The binder, an antibody Fv, covers a mostly helical surface of a Mor transcription activator domain-containing protein from Pseudomonas cavernae. Alanine and leucine side chains lie there among charged and polar ones, beside a short loop.

Target: MVQNLASRMGIYGAFTIAKAMGGTSTYIPKGEICEAGKNLIEKIGSKQLVQGLIKYYGGEVLYIPSCSAVERALRNIEIHHAAEAGISAGRSMNKIVNDLATLYQLSDRHIWIILKRPPATSRHSPAGNANSLHAHLKTTPEIH

Starting design: VH: QVQLVQSGAEVKKPGASVKVSCKASGYSIEKIDLSWVRQAPGQGLEWMGVIWPGGETKYAQKLQGRVTMTTDTSTSTAYMELRSLRSDDTAVYYCAREDAFRLDVWGQGTTVTVSS VL: DIQMTQSPSSLSASVGDRVTITCRASEDVLKFLSWYQQKPGKAPKLLIYAANRLETGVPSRFSGSGSGTDFTLTISSLQPEDFATYYCQQFLKKITFGQGTKLEIK

Here is the predicted structure of the unmutated complex.
């Protein structure tokens, strides 16, 4: 649910929509000129995001995921990107995990679990270097 | 609590080398990611490089080949050596601890003056 | 390298004013941005990390916001001790600093 919205609207777009309307089902009109379209623009504060909603979901009732669900998905994307950047910069994986755990107030184990799963909206990146996040994850013992 | 205490001011001629020390107290240098940052007079902050636990380093591209960062765990002291000094290397040199994507503890700074 | 551009380069303000300083990154740095205060002859002091988290011991009149490429440091009610130079710094990749913003008394 978060992944569907985020893949079409972007994770920050999904967050903006969820902050305004999260945890609700709402009708997405076929056009923005009508009263429902104008109301959505007013609530969300972005004509561009409402145009995207109409494009992908026009004529449907859409469940908008809770703000907390989208926040966790955003957090996990940030954790993946920061880990990828740190590995590419030559930092140790254990140090990266410890720093991320401190920053996000999660356990080291929780960070490892997040990193071993693909993020909701990650793009495929070319991997294959010894310093890629993917290579480091293959050599790390499973954490249960 | 971590404190970083640096060596005193240095005056050098062009072509010489300088080695600035940074002593950690209140924490083991072995567990500190330590960045070096410099500031030319009237200018902003410039990152020079980092030394990680175990002694691995990464340097700013501009300084690659002229800078060496080391640690001595027995004295809890880090060192930054800059070689082939030029007048535009005149600056205050800081060591700073990296922790959780921030530079949270800074040394007091070491003034290095390079004059012909 | 990621370039960090601060605006304005300098700024005059009075005690009690609300002050806003901006920082723009040349690439998406997510929220891995810190703000530092530096007074003449002193080392920089960390104020804000992760875009909006206040470092321990920093007064609550300081706040940060933003993500991605655009970030803001705000001082809600300027105090005499706040006249200093402020730097943003990204930490997603190799560290880079903004050029600084000098906050002067009006």
């Amino acid at each position: 649910m978060v992944q569907n919205l985020a893949s079409r609207m972007g994770i920050y777009g999904a967050f903006t929509i969820a902050k305004a309307m999260g945890g609700t089902s709402t009708y997405i009109p076929k056009g923005e000129i009508c009263e429902a379209g104008k109301n959505l623009i007013e609530k969300i504060g972005s004509k561009q995001l409402v145009q995207g909603l109409i494009k992908y979901y026009g004529g449907e009732v859409l469940y908008i995921p809770s703000c907390s669900a989208v926040e966790r998905a955003l957090r996990n994307i940030e954790i993946h990107h920061a880990a990828e950047a740190g590995i590419s910069a030559g930092r140790s994986m254990n140090k990266i995990v410890n720093d991320l755990a401190t920053l996000y107030q999660l356990s080291d184990r929780h960070i490892w679990i997040i990193l071993k799963r693909p993020p909701a909206t990650s793009r495929h990146s070319p991997a294959g270097n010894a310093n890629s996040l993917h290579a480091h994850l293959k050599t790390t013992p499973e954490i249960h | 609590q971590v404190q970083l205490v640096q060596s005193g001011a240095e005056v050098k001629k062009p072509g010489a080398s300088v080695k600035v020390s940074c002593k950690a107290s209140g924490y083991s240098i072995e567990k500190i990611d330590l960045s070096w940052v410099r500031q030319a007079p009237g200018q902003g902050l410039e990152w020079m490089g980092v030394i990680w636990p175990g002694g691995e380093t990464k340097y700013a591209q501009k300084l690659q080949g002229r800078v060496t960062m080391t640690t001595d765990t027995s004295t809890s002291t880090a060192y930054m050596e800059l070689r082939s000094l030029r007048s535009d290397d005149t600056a205050v040199y800081y060591c700073a601890r990296e922790d959780a994507f921030r530079l949270d503890v800074w040394g007091q700074g070491t003034t290095v003056t390079v004059s012909s | 390298d990621i370039q960090m551009t601060q605006s304005p380069s300098s700024l005059s303000a009075s005690v009690g004013d609300r002050v806003t300083i901006t920082c723009r990154a040349s690439e998406d740095v997510l929220k891995f941005l810190s703000w530092y205060q530096q007074k003449p002859g002193k080392a920089p002091k960390l104020l804000i990390y992760a875009a909006n988290r206040l470092e321990t011991g920093v007064p609550s009149r300081f706040s940060g916001s933003g993500s991605g490429t655009d970030f803001t440091l705000t001082i809600s009610s300027l105090q005499p001790e706040d006249f200093a130079t402020y730097y943003c710094q990204q930490f997603l990749k190799k560290i880079t600093f903004g050029q600084g913003t000098k906050l002067e008394i009006k």

All structures and effects on binding described here come from computation, not experiment. Residues are numbered sequentially along each chain, not by an antibody scheme. Each candidate is built on and compared with the baseline, the best design up to that point.

Is predicted binding worse or better with light-chain Leu30Arg/Arg53Phe? Leu30, in CDR-L1, rests against target His81. Arg53, in CDR-L2, lies against target Leu103 and hydrogen-bonds to its backbone.

Result: Much worse. No reliable binding arrangement emerges, so new contacts cannot be read. Arginine may suit the histidine's surroundings poorly, and phenylalanine cannot make the side-chain hydrogen bond, but their effects are not separated.

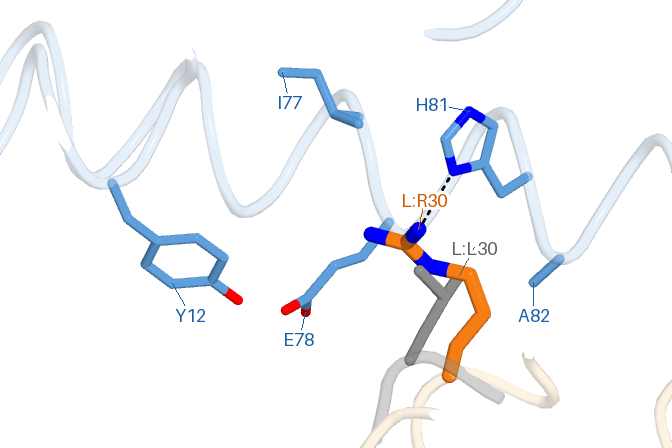
Light-chain Leu30Arg is shown near target Tyr12, Ile77, Glu78, His81 and Ala82, with the old side chain gray, the new one orange and target residues blue. Throughout, dashed lines are the polar contacts of just the one model drawn; the text goes by what most predictions agree on, which may be fewer bonds.

Is light-chain Arg53Asn likely to strengthen binding? This time the arginine touching target Leu103 changes alone.

Result: No, it is probably neutral, and the baseline stays. Asn53 makes no lasting contact with the target. The arginine's hydrogen bond therefore seems dispensable, and its loss alone is unlikely to explain the previous result.

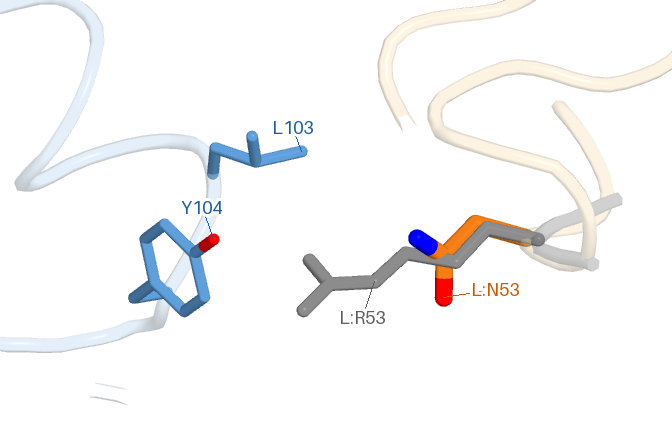
Light-chain Arg53Asn is shown with target Leu103 and Tyr104.

Up, down or flat: how does light-chain Lys31Met/Lys93Ser affect modelled binding? Lys31, in CDR-L1, meets target Tyr104 and forms a salt bridge with target Glu78. Lys93, in CDR-L3, only grazes target Ala85.

Result: Sharply down. The complex cannot be modelled with confidence. Methionine keeps a long side chain but lacks the charge that complements Glu78, a plausible cost, though Ser93 may share responsibility.

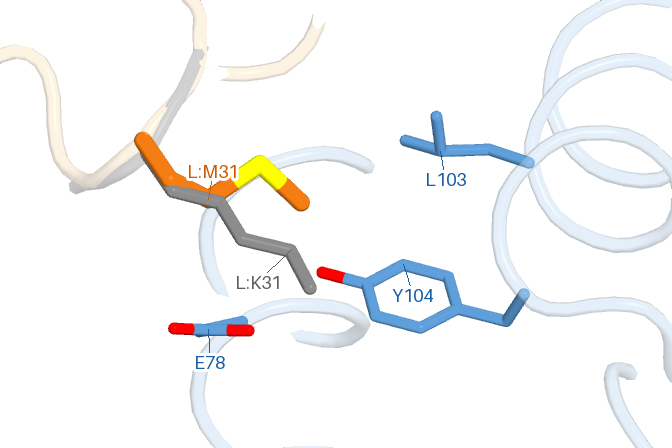
Light-chain Lys31Met is shown with target Glu78, Leu103 and Tyr104.

What is the expected outcome of heavy-chain Ala100Phe with light-chain Phe91Trp? Ala100, in CDR-H3, touches target Thr102 and makes a backbone hydrogen bond to target Asp99. Phe91, in CDR-L3, brushes target Arg91.

Result: Probably greatly diminished binding, with no dependable placement on the target. Both substitutions add bulk, and an alanine close enough for backbone bonding may leave no room for a ring.

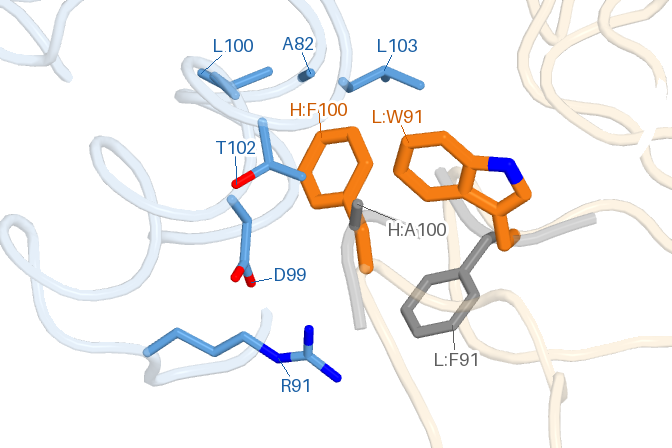
Heavy-chain Ala100Phe and light-chain Phe91Trp are shown with target Ala82, Arg91, Asp99, Leu100, Thr102 and Leu103.

Should I prioritize heavy-chain Glu98Tyr/Asp99Pro when choosing binders to make? In CDR-H3, Glu98 lightly contacts target Lys95, while the binder's Asp99 sits near the like-charged target Asp99.

Result: No, deprioritize it; predicted binding falls steeply. The model finds no convincing complex. Any relief of repulsion may be outweighed by proline distorting the loop, or by losing an acid near the target's basic residues.

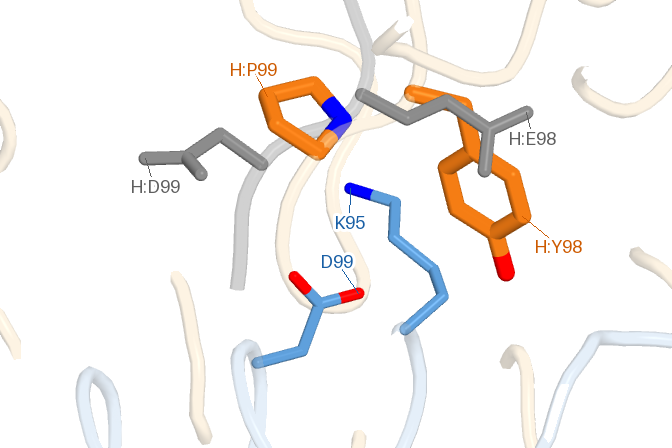
Heavy-chain Glu98Tyr/Asp99Pro is shown with target Lys95 and Asp99.

Does heavy-chain Trp52Phe with light-chain Lys94Leu give better predicted affinity than the baseline? Trp52, in CDR-H2, covers Gly90 and Arg91 of the target loop. Lys94, in CDR-L3, has no persistent contact.

Result: Yes, better, and both substitutions enter the baseline. Phe52 keeps the loop contacts and adds target Ala89, which Leu94 also reaches. Heavy-chain Asp33 loses its salt bridge to target Lys95 but also its unfavorable closeness to target Asp99. Nonpolar packing around Ala89 may explain the gain, though neither substitution can be credited alone.

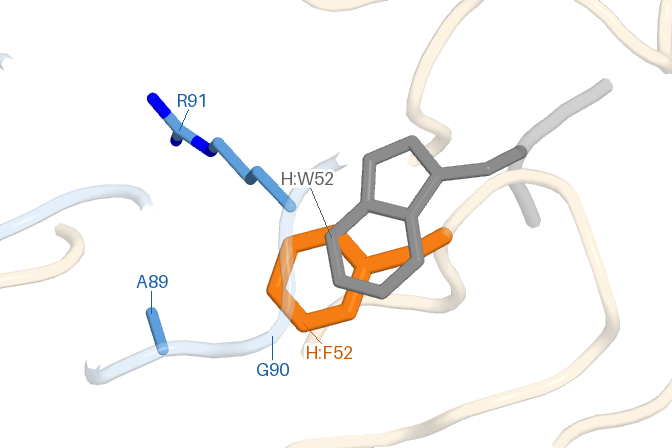
Heavy-chain Trp52Phe is shown with target Ala89, Gly90 and Arg91.

Is binding predicted to be worse or better with light-chain Lys31Gly/Leu94Ala? Lys31 lies against target Glu78 and Tyr104, and Leu94 against target Ala89.

Result: Far worse. No trustworthy docked structure results. Shortening both side chains presumably strips packing from two separate patches, and glycine may also loosen CDR-L1.

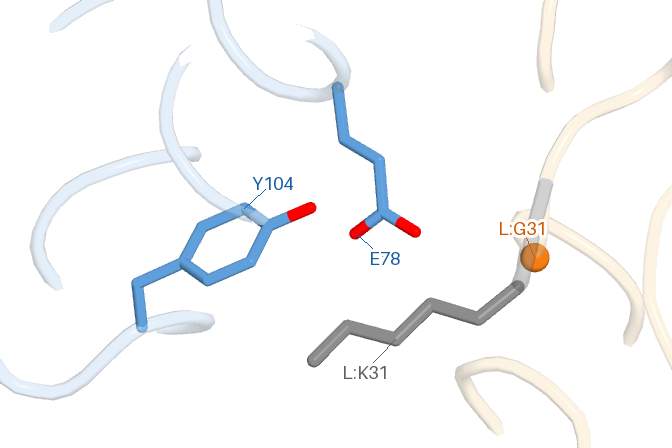
Light-chain Lys31Gly is shown with target Glu78 and Tyr104.

Is light-chain Leu92Asp likely to strengthen binding? This CDR-L3 leucine skims target His81, Ala82 and Ala85.

Result: No, it probably weakens it greatly. The binder's position becomes uncertain. Despite the leucine's light contacts, this single substitution is enough, probably because a carboxylate facing alanines gives up water without gaining a good partner.

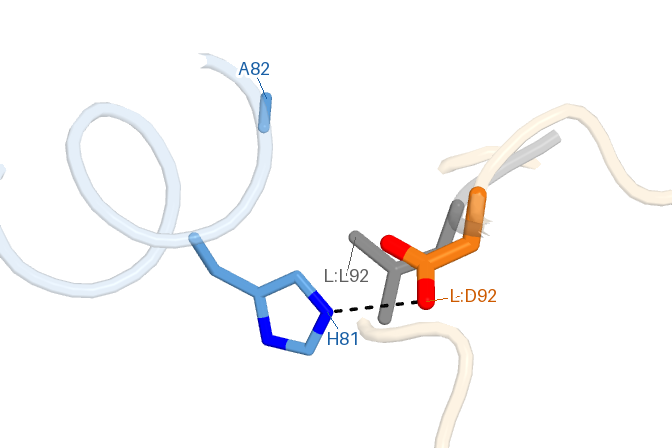
Light-chain Leu92Asp is shown with target His81 and Ala82.

Does modelled binding go up, down or stay flat with heavy-chain Ile32Leu/Asp33Thr? In the baseline's CDR-H1, Ile32 touches target Lys95 and Asp33 forms a salt bridge with target Arg91.

Result: Flat, so neither is kept. Leu32 falls out of contact, while Thr33 settles against Lys95. Heavy-chain Lys58 now meets target Gly90, and heavy-chain Glu98 gains a backbone hydrogen bond with Lys95. These gains may offset the lost salt bridge.

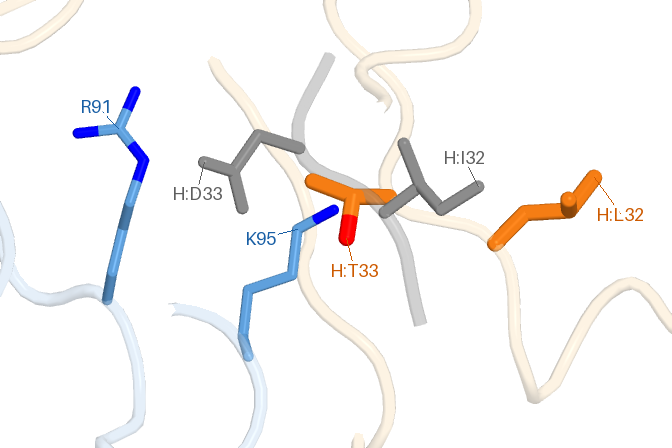
Heavy-chain Ile32Leu/Asp33Thr is shown with target Arg91 and Lys95.

What binding outcome is expected from heavy-chain Thr57Pro? This CDR-H2 threonine makes no regular contact with the target.

Result: Probably improved binding, and Pro57 joins the baseline. The proline makes no regular contact either, so contacts do not explain the gain. It might stiffen the loop carrying Phe52.

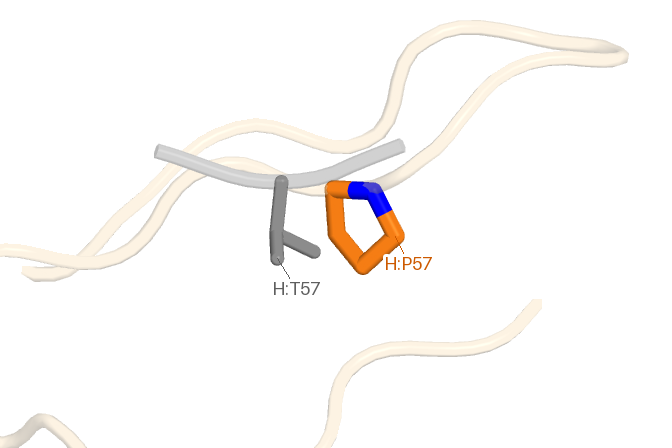
Heavy-chain Thr57Pro is shown, with no target residue close enough to draw.

Should I prioritize heavy-chain Phe52Asn with light-chain Leu92Arg? Phe52 spans target Ala89, Gly90 and Arg91, and Leu92 now sits against target Ala82 and Ala85.

Result: No; predicted binding drops substantially. Asn52 only just reaches Arg91, and Arg92 keeps Ala85 but loses Ala82. Heavy-chain Ile32 also parts from target Lys95, and light-chain Leu30 from target Glu78. Polar side chains seem poor replacements on these patches, consistent with Leu92Asp, although the two effects cannot be disentangled.

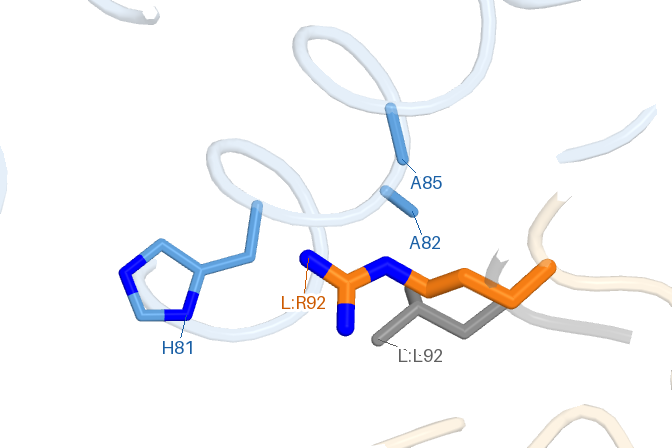
Light-chain Leu92Arg is shown with target His81, Ala82 and Ala85.

Does heavy-chain Asp99Tyr with light-chain Leu30Tyr improve on the baseline's computed affinity? The binder's Asp99 still lies near target Asp99, and Leu30 contacts target Glu78 and His81.

Result: Yes, it does, and both are carried forward. Tyr99 leans on target Thr102. Tyr30 lies along target Ile77, Glu78 and His81, hydrogen-bonding to the histidine. Light-chain Asp28 gains packing and a hydrogen bond with target Tyr12, while light-chain Lys31 loses its Glu78 salt bridge and heavy-chain Ile32 leaves target Lys95. Reduced repulsion and broader aromatic contact could both contribute. This also suggests that Asp99Pro did not fare badly simply by removing the aspartate.

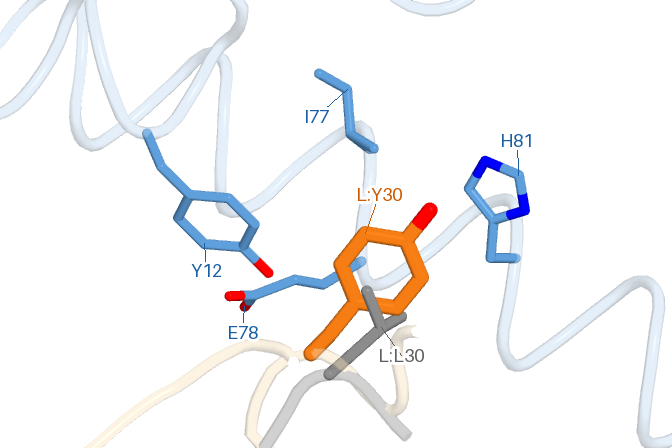
Light-chain Leu30Tyr is shown with target Tyr12, Ile77, Glu78 and His81.

Is predicted binding worse or better with light-chain Tyr30Trp? The tyrosine covers target Ile77, Glu78 and His81 and has a hydrogen bond to the last.

Result: Neither; it is about unchanged, and Tyr30 stays. Trp30 extends to target Ile11, Tyr12 and Leu74, but the hydrogen bond disappears, as does light-chain Asp28's packing against Tyr12. The extra coverage appears to balance those losses.

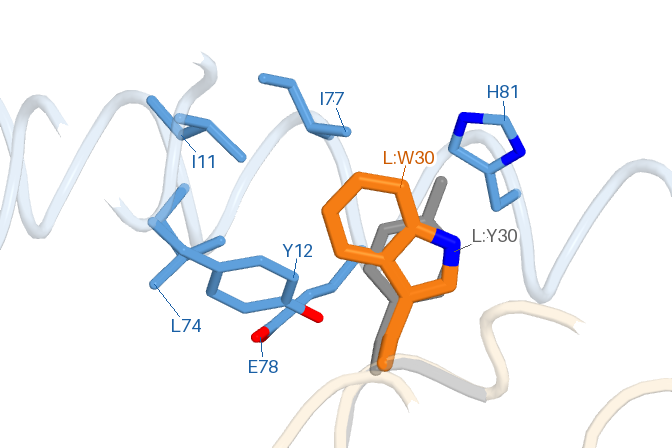
Light-chain Tyr30Trp is shown with target Ile11, Tyr12, Leu74, Ile77, Glu78 and His81.

Is heavy-chain Phe101His with light-chain Lys31Trp likely to strengthen binding? Phe101, in CDR-H3, nestles among target Ala82, Asp99, Leu100 and Leu103. Lys31 contacts target Glu78 and Tyr104.

Result: No, it probably weakens it severely, and no credible complex is obtained. Histidine brings polar atoms into a largely hydrophobic site, and tryptophan may crowd the lysine's space. Either could be responsible.

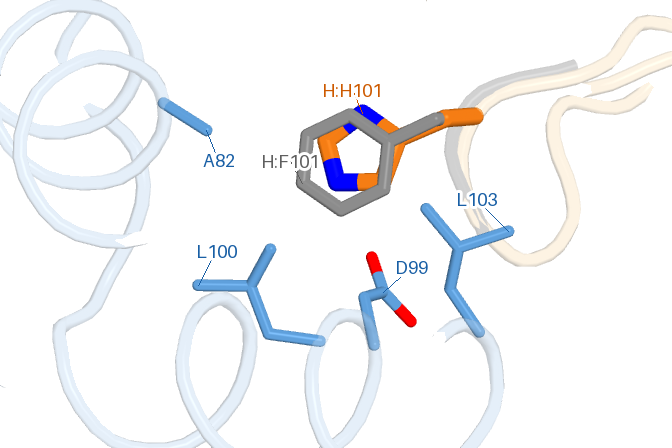
Heavy-chain Phe101His is shown with target Ala82, Asp99, Leu100 and Leu103.

The best design overall carries heavy-chain Trp52Phe/Thr57Pro/Asp99Tyr and light-chain Leu30Tyr/Lys94Leu. It is predicted to bind far better than the starting design, with moderate confidence in the modelled interface.

Final design: VH: QVQLVQSGAEVKKPGASVKVSCKASGYSIEKIDLSWVRQAPGQGLEWMGVIFPGGEPKYAQKLQGRVTMTTDTSTSTAYMELRSLRSDDTAVYYCAREYAFRLDVWGQGTTVTVSS VL: DIQMTQSPSSLSASVGDRVTITCRASEDVYKFLSWYQQKPGKAPKLLIYAANRLETGVPSRFSGSGSGTDFTLTISSLQPEDFATYYCQQFLKLITFGQGTKLEIK

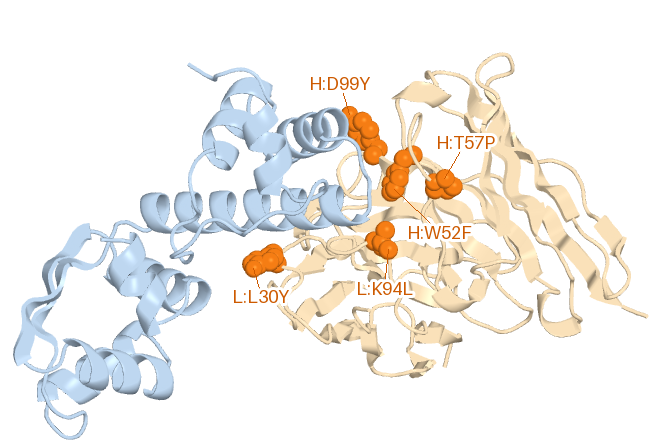
The whole final complex is shown with the target pale blue, the binder pale orange and side chains that differ from the start as orange spheres.

What does this target want from a binder? The predictions favor nonpolar cover for its leucines and alanines: heavy-chain Phe101 and light-chain Phe32 and Tyr49 around target Leu103, light-chain Leu92 over target Ala82 and Ala85, and heavy-chain Phe52 with light-chain Leu94 at target Ala89. Tyrosine or tryptophan suits light-chain position 30 beside target His81. Near target Asp99 and Thr102, the favored heavy-chain pair is Tyr99 and a small Ala100, with Pro57 helping away from the interface.

Heavy-chain Asp33 and Glu98 complement target Arg91 in the final model, and Asp33 also pairs with target Lys95, but individual polar contacts can be expendable, as the Asp33 and light-chain Arg53 variants suggest. Light-chain Lys31 is worth keeping, since every candidate replacing it fares far worse, though always alongside another substitution.

The clearest thing to avoid is charge at light-chain position 92. On the less certain evidence of paired substitutions, the predictions also disfavor polar residues at heavy-chain positions 52 and 101, bulk at heavy-chain 100 or light-chain 91, proline at heavy-chain 99 and arginine at light-chain 30.